# Side-chain replacements in a nanobody against an MPN domain protein

The target is an MPN domain-containing protein from Euryarchaeota.

Target sequence: MKRVTAIARKTLRMILEASRDMYPREFGAILRAEEGTITELILVPGTVSGKRHAIFQLHTLPADFSVVGTVHSHPSGVYEPSDEDRALFNKFGGIHLITGYPYTEDSWAAWTNKGERTSLKVVT

Starting nanobody sequence: EVQLLESGGGEVQPGGSLRLSCAASGFTYPVLYMSWYRQAPGKQREWVSVIFRKGLIIYAESVKGRFTISRDNAKNTLYLQMSSLRAEDTAVYYCARAYDLGDNSYFESWGQGTLVTVKP

This is the structural model for those sequences.
């Protein structure tokens, strides 16, 4: 199994567009990868809970080997994880993306399951 | 009080087409997104497609190019046009809507589902 090192530009643009569409609400999704590159989103039904990361818990069972992590958006524009985000990343495992308002192609960061900043190459 | 009703399911031969509808009734809130999911017997519920309030559309890779999501806001109805159907598309199909409650709250409403069977 290869590590996740990249994200497809088409997929990143899709994430940013969805983040903008949901603004001022959070957008969230599950990430799938192919050959170490994130290429697909899985949208997960949420609950009426008000907590952004609780959306991922109701139906996200990592039964799919290609599932590698999560993405969510921060309407605040800060794409560093909160304490709650760090807890989610630790429980979920894998790699995690946060996008921030105004959701440009430079307004995001990747994070390890330990909440440490990492990098992904954007590929075509 | 928000009710979603799917229709249009049935039996079809491989390669065939069906159009699913999802009509909403009852009082509503501003919509964040509308989506289709499906669940095959013994499997987890699987996302199929979404249309966001401002018109962005995303499909699961397994259905891209074969399924088309659309909406008619005047009729308060969501559609899924399915073509080139395969046996693995056999499932109960559910529509869902996410509603904006304000104050950073939202909820999803779900239909009861409509069965699509693609004969072997």
């Amino acid at each position: 199994m290869k590590r996740v090192t990249a994200i497809a530009r088409k997929t990143l643009r899709m994430i940013l567009e969805a983040s903008r569409d949901m603004y001022p609400r959070e957008f969230g999704a599950i990430l799938r990868a192919e050959e170490g590159t994130i290429t697909e989103l899985i949208l997960v039904p949420g609950t009426v809970s008000g907590k952004r990361h609780a959306i991922f818990q109701l139906h996200t069972l990592p039964a799919d080997f290609s599932v590698v992590g999560t993405v969510h958006s921060h309407p605040s524009g800060v794409y560093e994880p909160s304490d709650e985000d760090r807890a989610l990343f630790n429980k979920f495992g894998g790699i995690h993306l946060i996008t921030g308002y105004p959701y440009t192609e430079d307004s995001w960061a990747a994070w390890t399951n330990k909440g440490e900043r990492t990098s992904l190459k954007v590929v075509t | 009080e928000v009710q979603l009703l799917e229709s249009g399911g049935g039996e079809v031969q491989p390669g065939g087409s069906l159009r699913l509808s999802c009509a909403a009734s009852g009082f509503t809130y501003p919509v964040l997104y509308m989506s289709w999911y499906r669940q095959a017997p013994g499997k987890q519920r699987e996302w199929v497609s979404v249309i966001f309030r401002k018109g962005l559309i995303i499909y699961a890779e397994s259905v891209k190019g074969r399924f088309t999501i659309s909406r008619d806001n005047a009729k308060n109805t969501l559609y899924l046009q399915m073509s080139s159907l395969r046996a693995e598309d056999t499932a109960v199909y559910y529509c869902a809507r996410a509603y904006d409650l304000g104050d950073n709250s939202y909820f999803e409403s779900w239909g009861q589902g409509t069965l699509v069977t693609v004969k072997p």

All structures and binding effects described here are predicted by computation, and none has been measured.

## Asp100Trp

The starting nanobody is the first parent. Its Asp100 (numbering runs sequentially along each chain) lies in CDR3 and forms a salt bridge with target Arg25. Relative to the parent, Asp100Trp makes the predicted interaction much weaker.

The variant cannot be placed reliably on the target. A bulky, neutral indole probably offers Arg25 nothing to match the lost negative charge.

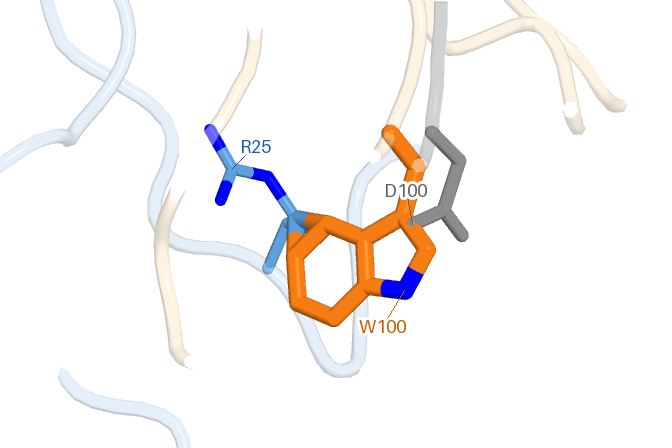
Asp100Trp, with the old side chain in gray, the new one in orange and target Arg25 in blue. Each close-up shows one of several predicted models, with close polar atoms joined by dashes; the text counts only contacts that most of the models share.

## Leu32His

Leu32, in CDR1, rests against target Arg25. The prediction classes Leu32His as strongly affinity-reducing.

No dependable model of the complex emerges. Leucine can lie along the nonpolar stem of an arginine, and a polar ring may do this less well.

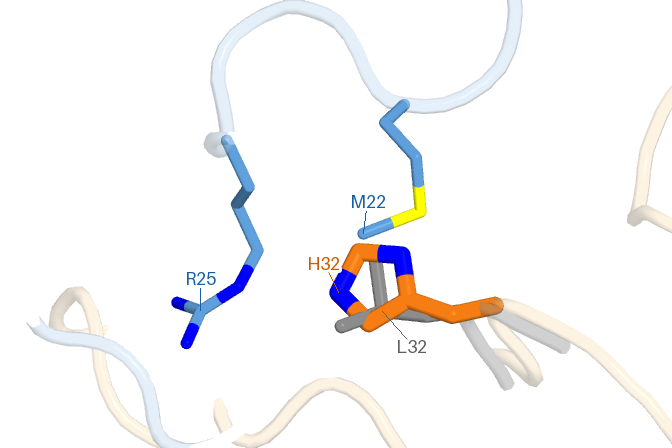
Leu32His beside target Met22 and Arg25.

## Tyr33Trp

Tyr33, also in CDR1, only grazes target Met22 and Gly46. Modelled against the target, Tyr33Trp is a large regression from the parent.

Its binding geometry is uncertain. The larger ring may not fit, since light contact does not guarantee spare room.

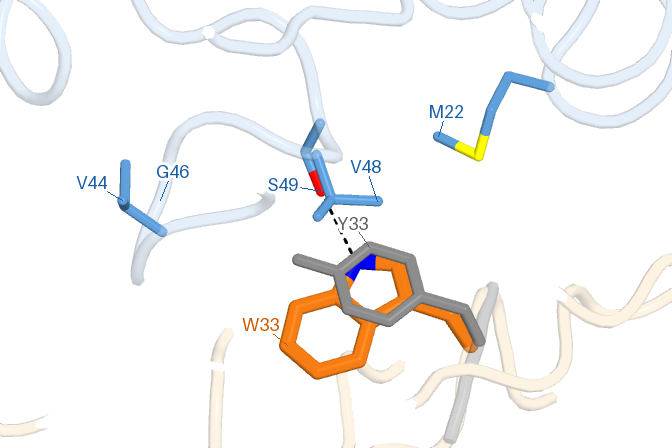
Tyr33Trp with target Met22, Val44, Gly46, Val48 and Ser49.

## Lys54His

Lys54, in CDR2, lies against target Asp21 and hydrogen-bonds to it through the nanobody backbone. Predicted affinity for the Lys54His variant drops sharply.

The model settles on no convincing arrangement. Histidine is shorter than lysine and mostly uncharged, so it plausibly suits the acidic neighbour less well.

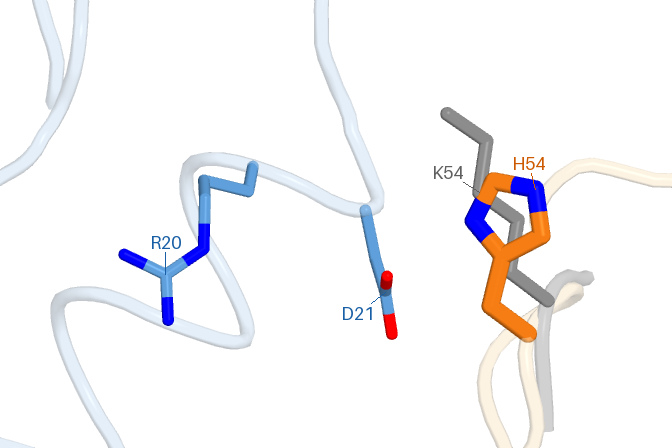
Lys54His near target Arg20 and Asp21.

## Arg53Asn

The backbone of Arg53, in CDR2, also hydrogen-bonds to target Asp21. Compared with the parent, Arg53Asn weakens the computed interaction.

The new contacts cannot be read with confidence. Asparagine could make the same backbone bond, which suggests that arginine's charge or length also contributes.

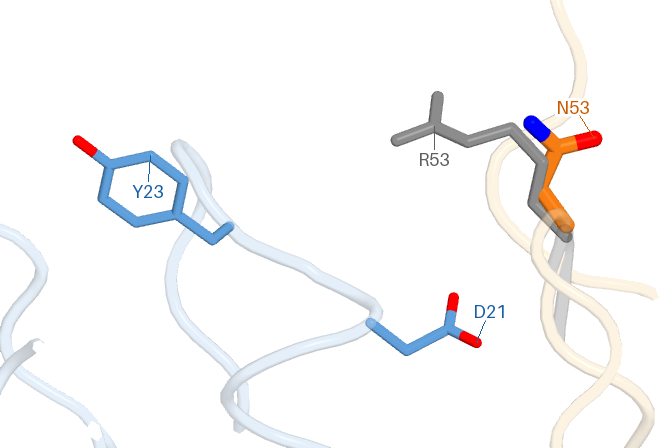
Arg53Asn with target Asp21 and Tyr23.

## Ile58Ala

Ile58, in CDR2, sits against Met14 on a target helix. Ile58Ala falls among the replacements predicted to reduce affinity greatly.

The variant has no well-defined placement. Alanine's methyl group is probably too short to maintain the hydrophobic contact with methionine.

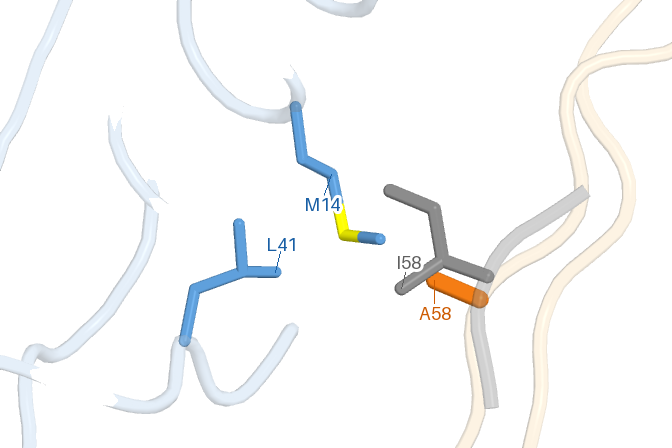
Ile58Ala beside target Met14 and Leu41.

## Lys54Arg

This variant returns to CDR2 Lys54, which meets target Asp21 through packing and a backbone hydrogen bond. In the prediction, Lys54Arg is an improvement on the parent, and it becomes the new parent.

Arg54 makes the same contacts, so they do not explain the gain. Taken with the histidine result, it suggests that a long, positive side chain suits this position, and that arginine's broad guanidinium group complements Asp21 better than lysine's amine does.

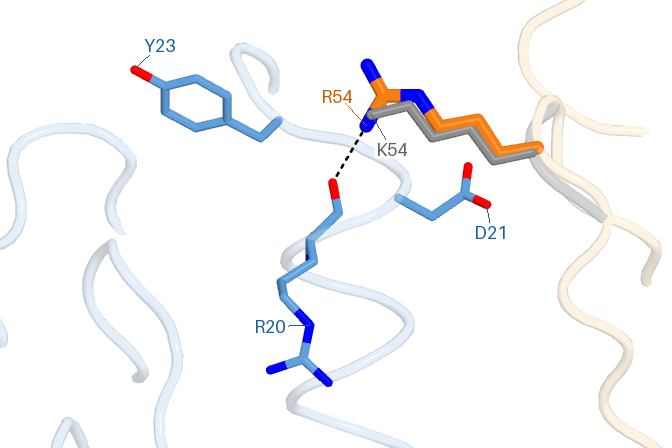
Lys54Arg with target Arg20, Asp21 and Tyr23.

## Ala98Leu

Ala98, in CDR3, has no persistent contact with the target. Predicted affinity for the Ala98Leu variant goes up, and the parent now carries both Arg54 and Leu98.

Leu98 makes no lasting contact either, but the interface shifts elsewhere. Nanobody Tyr33 now meets target Leu43, framework Tyr37 meets target Val44, and Arg54 gains a hydrogen bond to the backbone of target Asp21. Meanwhile, CDR3 Asn104 and Ser105 lose their backbone hydrogen bonds to target Arg25. Leucine may act indirectly, filling space within the nanobody and adjusting how the loops sit.

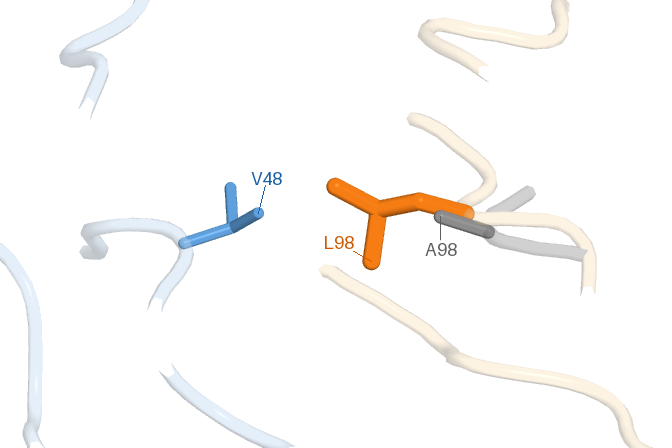
Ala98Leu shown with target Val48.

## Leu56Lys

Leu56, in CDR2, lies over Glu17 and Ala18 of the target helix. Relative to the parent, Leu56Lys makes the modelled interaction much weaker.

Lys56 forms a salt bridge with Glu17, touches target Asp21 and makes a backbone hydrogen bond to it. However, the Ala18 contact disappears, and nanobody Tyr33 and Ile58 lose their packing against target Met22 and Met14, respectively. The new charge pair apparently cannot repay the lost hydrophobic contact.

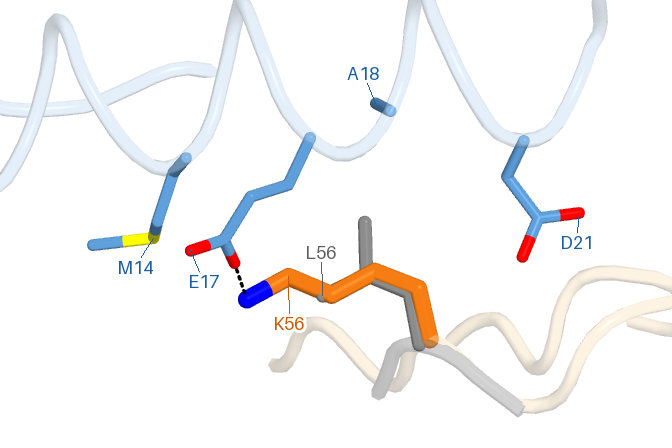
Leu56Lys with target Met14, Glu17, Ala18 and Asp21.

## Asp100Trp with Arg54 and Leu98

In the current parent, CDR3 Asp100 both leans on target Arg25 and forms a salt bridge with it. Here too, Asp100Trp is predicted to be strongly affinity-reducing.

Trp100 loses the bridge and merely brushes target Pro24. The nanobody also gives up the packing of Tyr33 and Tyr37 against target Leu43 and Val44, and the Arg53 backbone bond to target Asp21. Framework Glu61 brings its negative charge close to target Glu40. A loss in both backgrounds supports the idea that the salt bridge anchors CDR3.

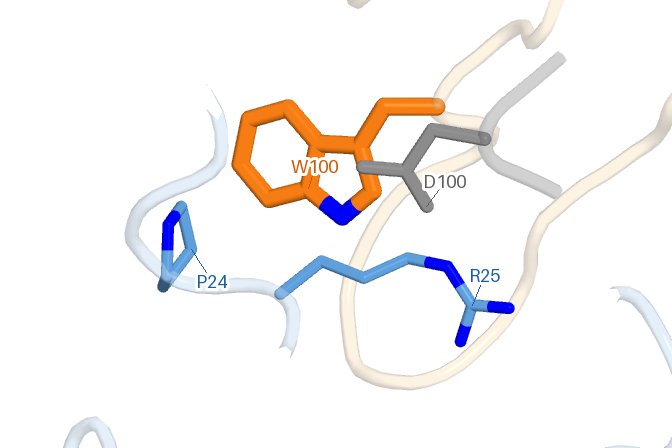
Asp100Trp beside target Pro24 and Arg25.

## Asp103Ser

Asp103, in CDR3, makes only glancing contact with target Arg25 and Lys51. In the model, Asp103Ser brings essentially no change from the parent, and it is not carried forward.

Ser103 has no consistent partner on the target. The aspartate's charge seems to contribute little, despite the basic residues nearby.

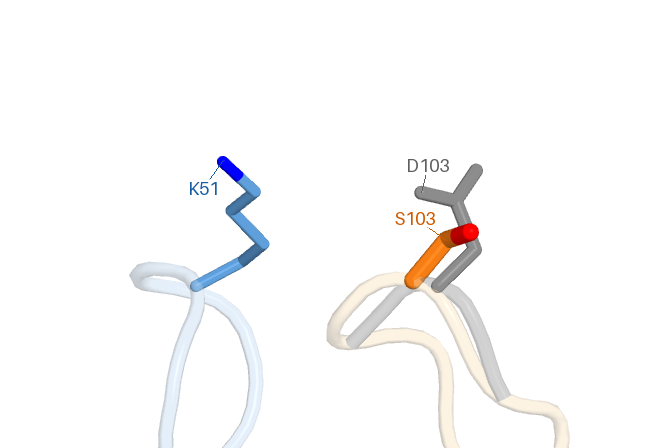
Asp103Ser shown with target Lys51.

## Leu32Lys

In this parent, CDR1 Leu32 nestles against target Met22 and Arg25. Predicted affinity for the Leu32Lys variant falls steeply.

Lys32 only skims target Asp21, Met22 and Tyr23. Nanobody Asn104 and Ser105 regain their backbone bonds to Arg25, but Arg53 and Arg54 lose theirs to Asp21, and Tyr33 leaves target Leu43. A positive charge near Arg25 is probably unfavorable. Together with the histidine result, this points to a nonpolar preference at position 32.

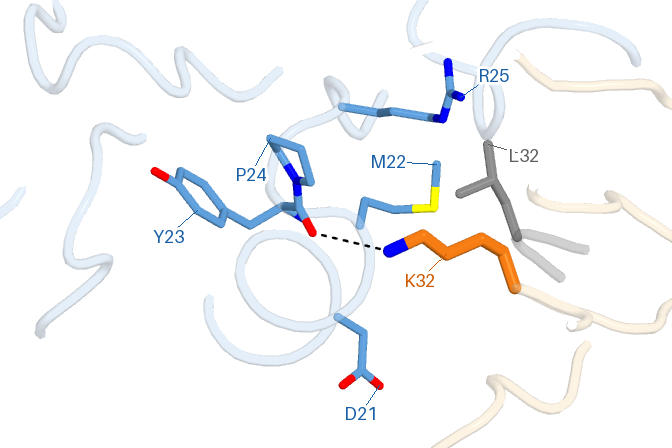
Leu32Lys with target Asp21, Met22, Tyr23, Pro24 and Arg25.

## Tyr33Ala

Tyr33 of CDR1 now lies against target Met22 and Leu43. Set against the parent, Tyr33Ala greatly weakens the predicted interaction.

Ala33 keeps no stable contact with the target. Framework Lys64 is no longer close to the like-charged target Lys10, but any relief appears too small to offset the missing ring. Since tryptophan also fared badly in the starting design, tyrosine may be about the size this site accommodates.

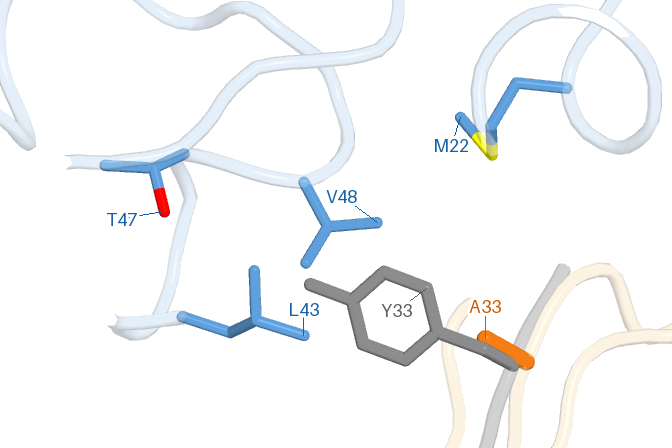
Tyr33Ala with target Met22, Leu43, Thr47 and Val48.

## Phe52Trp

Phe52, in CDR2, fits among target Ala18, Asp21, Met22 and Phe27. As computed, Phe52Trp is a major step back from the parent.

The prediction gives no trustworthy bound arrangement. This largely hydrophobic patch probably fits a phenyl ring closely and leaves too little room for an indole.

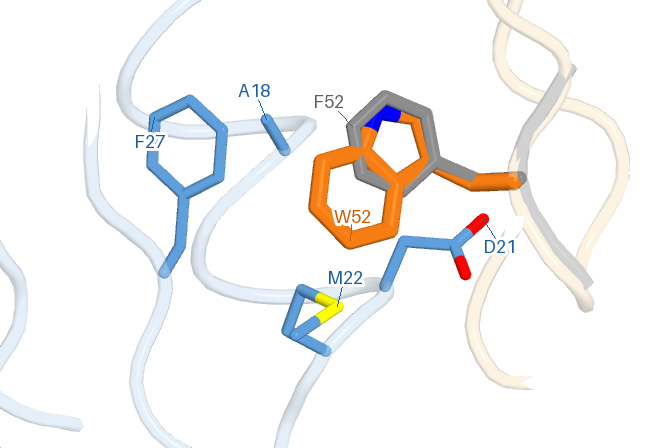
Phe52Trp laid onto the parent's pose, with target Ala18, Asp21, Met22 and Phe27.

## Asp103Glu

CDR3 Asp103, in faint contact with target Arg25 and Lys51, now gives way to a longer acid. Predicted affinity for the Asp103Glu variant stays about the same, and the parent keeps aspartate.

Glu103 just reaches Arg25. Neither removing the charge nor extending it matters much, so this position is likely peripheral.

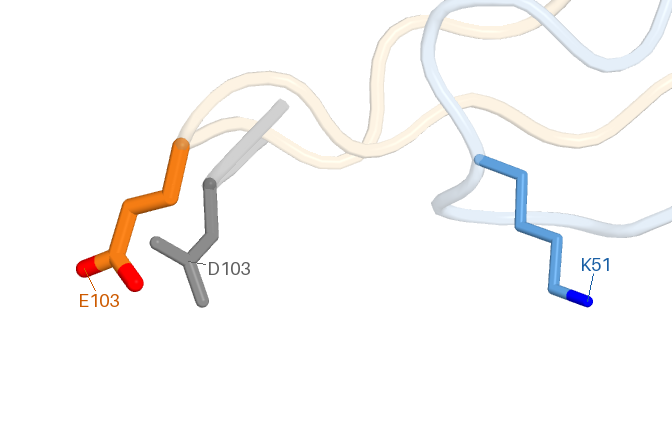
Asp103Glu shown with target Lys51.

## Leu98Tyr

Leu98, in CDR3, has no sustained contact with the target. Relative to the parent, Leu98Tyr makes the predicted interaction weaker, so leucine stays.

Tyr98 hydrogen-bonds to the backbone of target Gly46, but nanobody Tyr33 and Tyr106 lose their packing against target Leu43 and Arg25, respectively. Leucine may fill a space that alanine leaves open, whereas tyrosine is large enough to displace its neighbours.

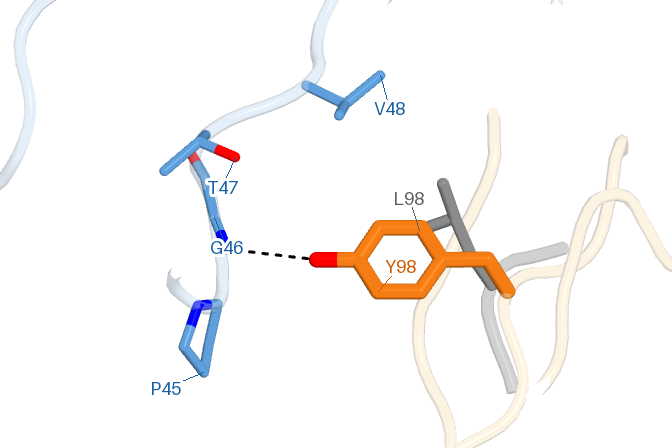
Leu98Tyr with target Pro45, Gly46, Thr47 and Val48.

## The final design

The best design carries Lys54Arg and Ala98Leu. It is predicted to bind far better than the starting nanobody, and its interface is modelled with confidence.

Final sequence: EVQLLESGGGEVQPGGSLRLSCAASGFTYPVLYMSWYRQAPGKQREWVSVIFRRGLIIYAESVKGRFTISRDNAKNTLYLQMSSLRAEDTAVYYCARLYDLGDNSYFESWGQGTLVTVKP

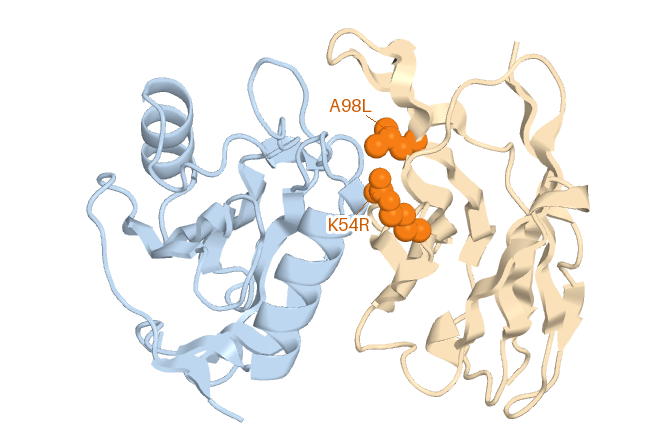
The whole final complex, with the target in pale blue, the nanobody in pale orange, and the Lys54Arg and Ala98Leu side chains as orange spheres.

## What this target wants from a binder

The predictions favor closely fitted hydrophobic contact along the target's helix and the adjoining surface. In the nanobody, this means leucine at 32 and tyrosine at 33 against target Met22, phenylalanine at 52 against target Ala18, Met22 and Phe27, leucine at 56 over target Glu17 and Ala18, and isoleucine at 58 against target Met14. Nanobody Tyr37, Trp47, Val50 and Trp110 cover the target stretch from Ile42 to Pro45, although no variant tests them.

They also favor complementary charges: nanobody Asp100 opposite target Arg25, and arginines at 53 and 54 beside target Asp21. In CDR3, a medium-sized nonpolar residue at 98 appears to support the interface indirectly, while position 103 accepts aspartate, serine or glutamate.

The predictions argue against enlarging the nanobody's rings at 33 and 52, trimming 33 or 58 to alanine, putting polar residues at 32, shortening the basic side chains at 53 and 54, or trading the acid at 100 for bulk. They also disfavor a new salt bridge or hydrogen bond that comes at the cost of existing packing, as with lysine at 56 and tyrosine at 98.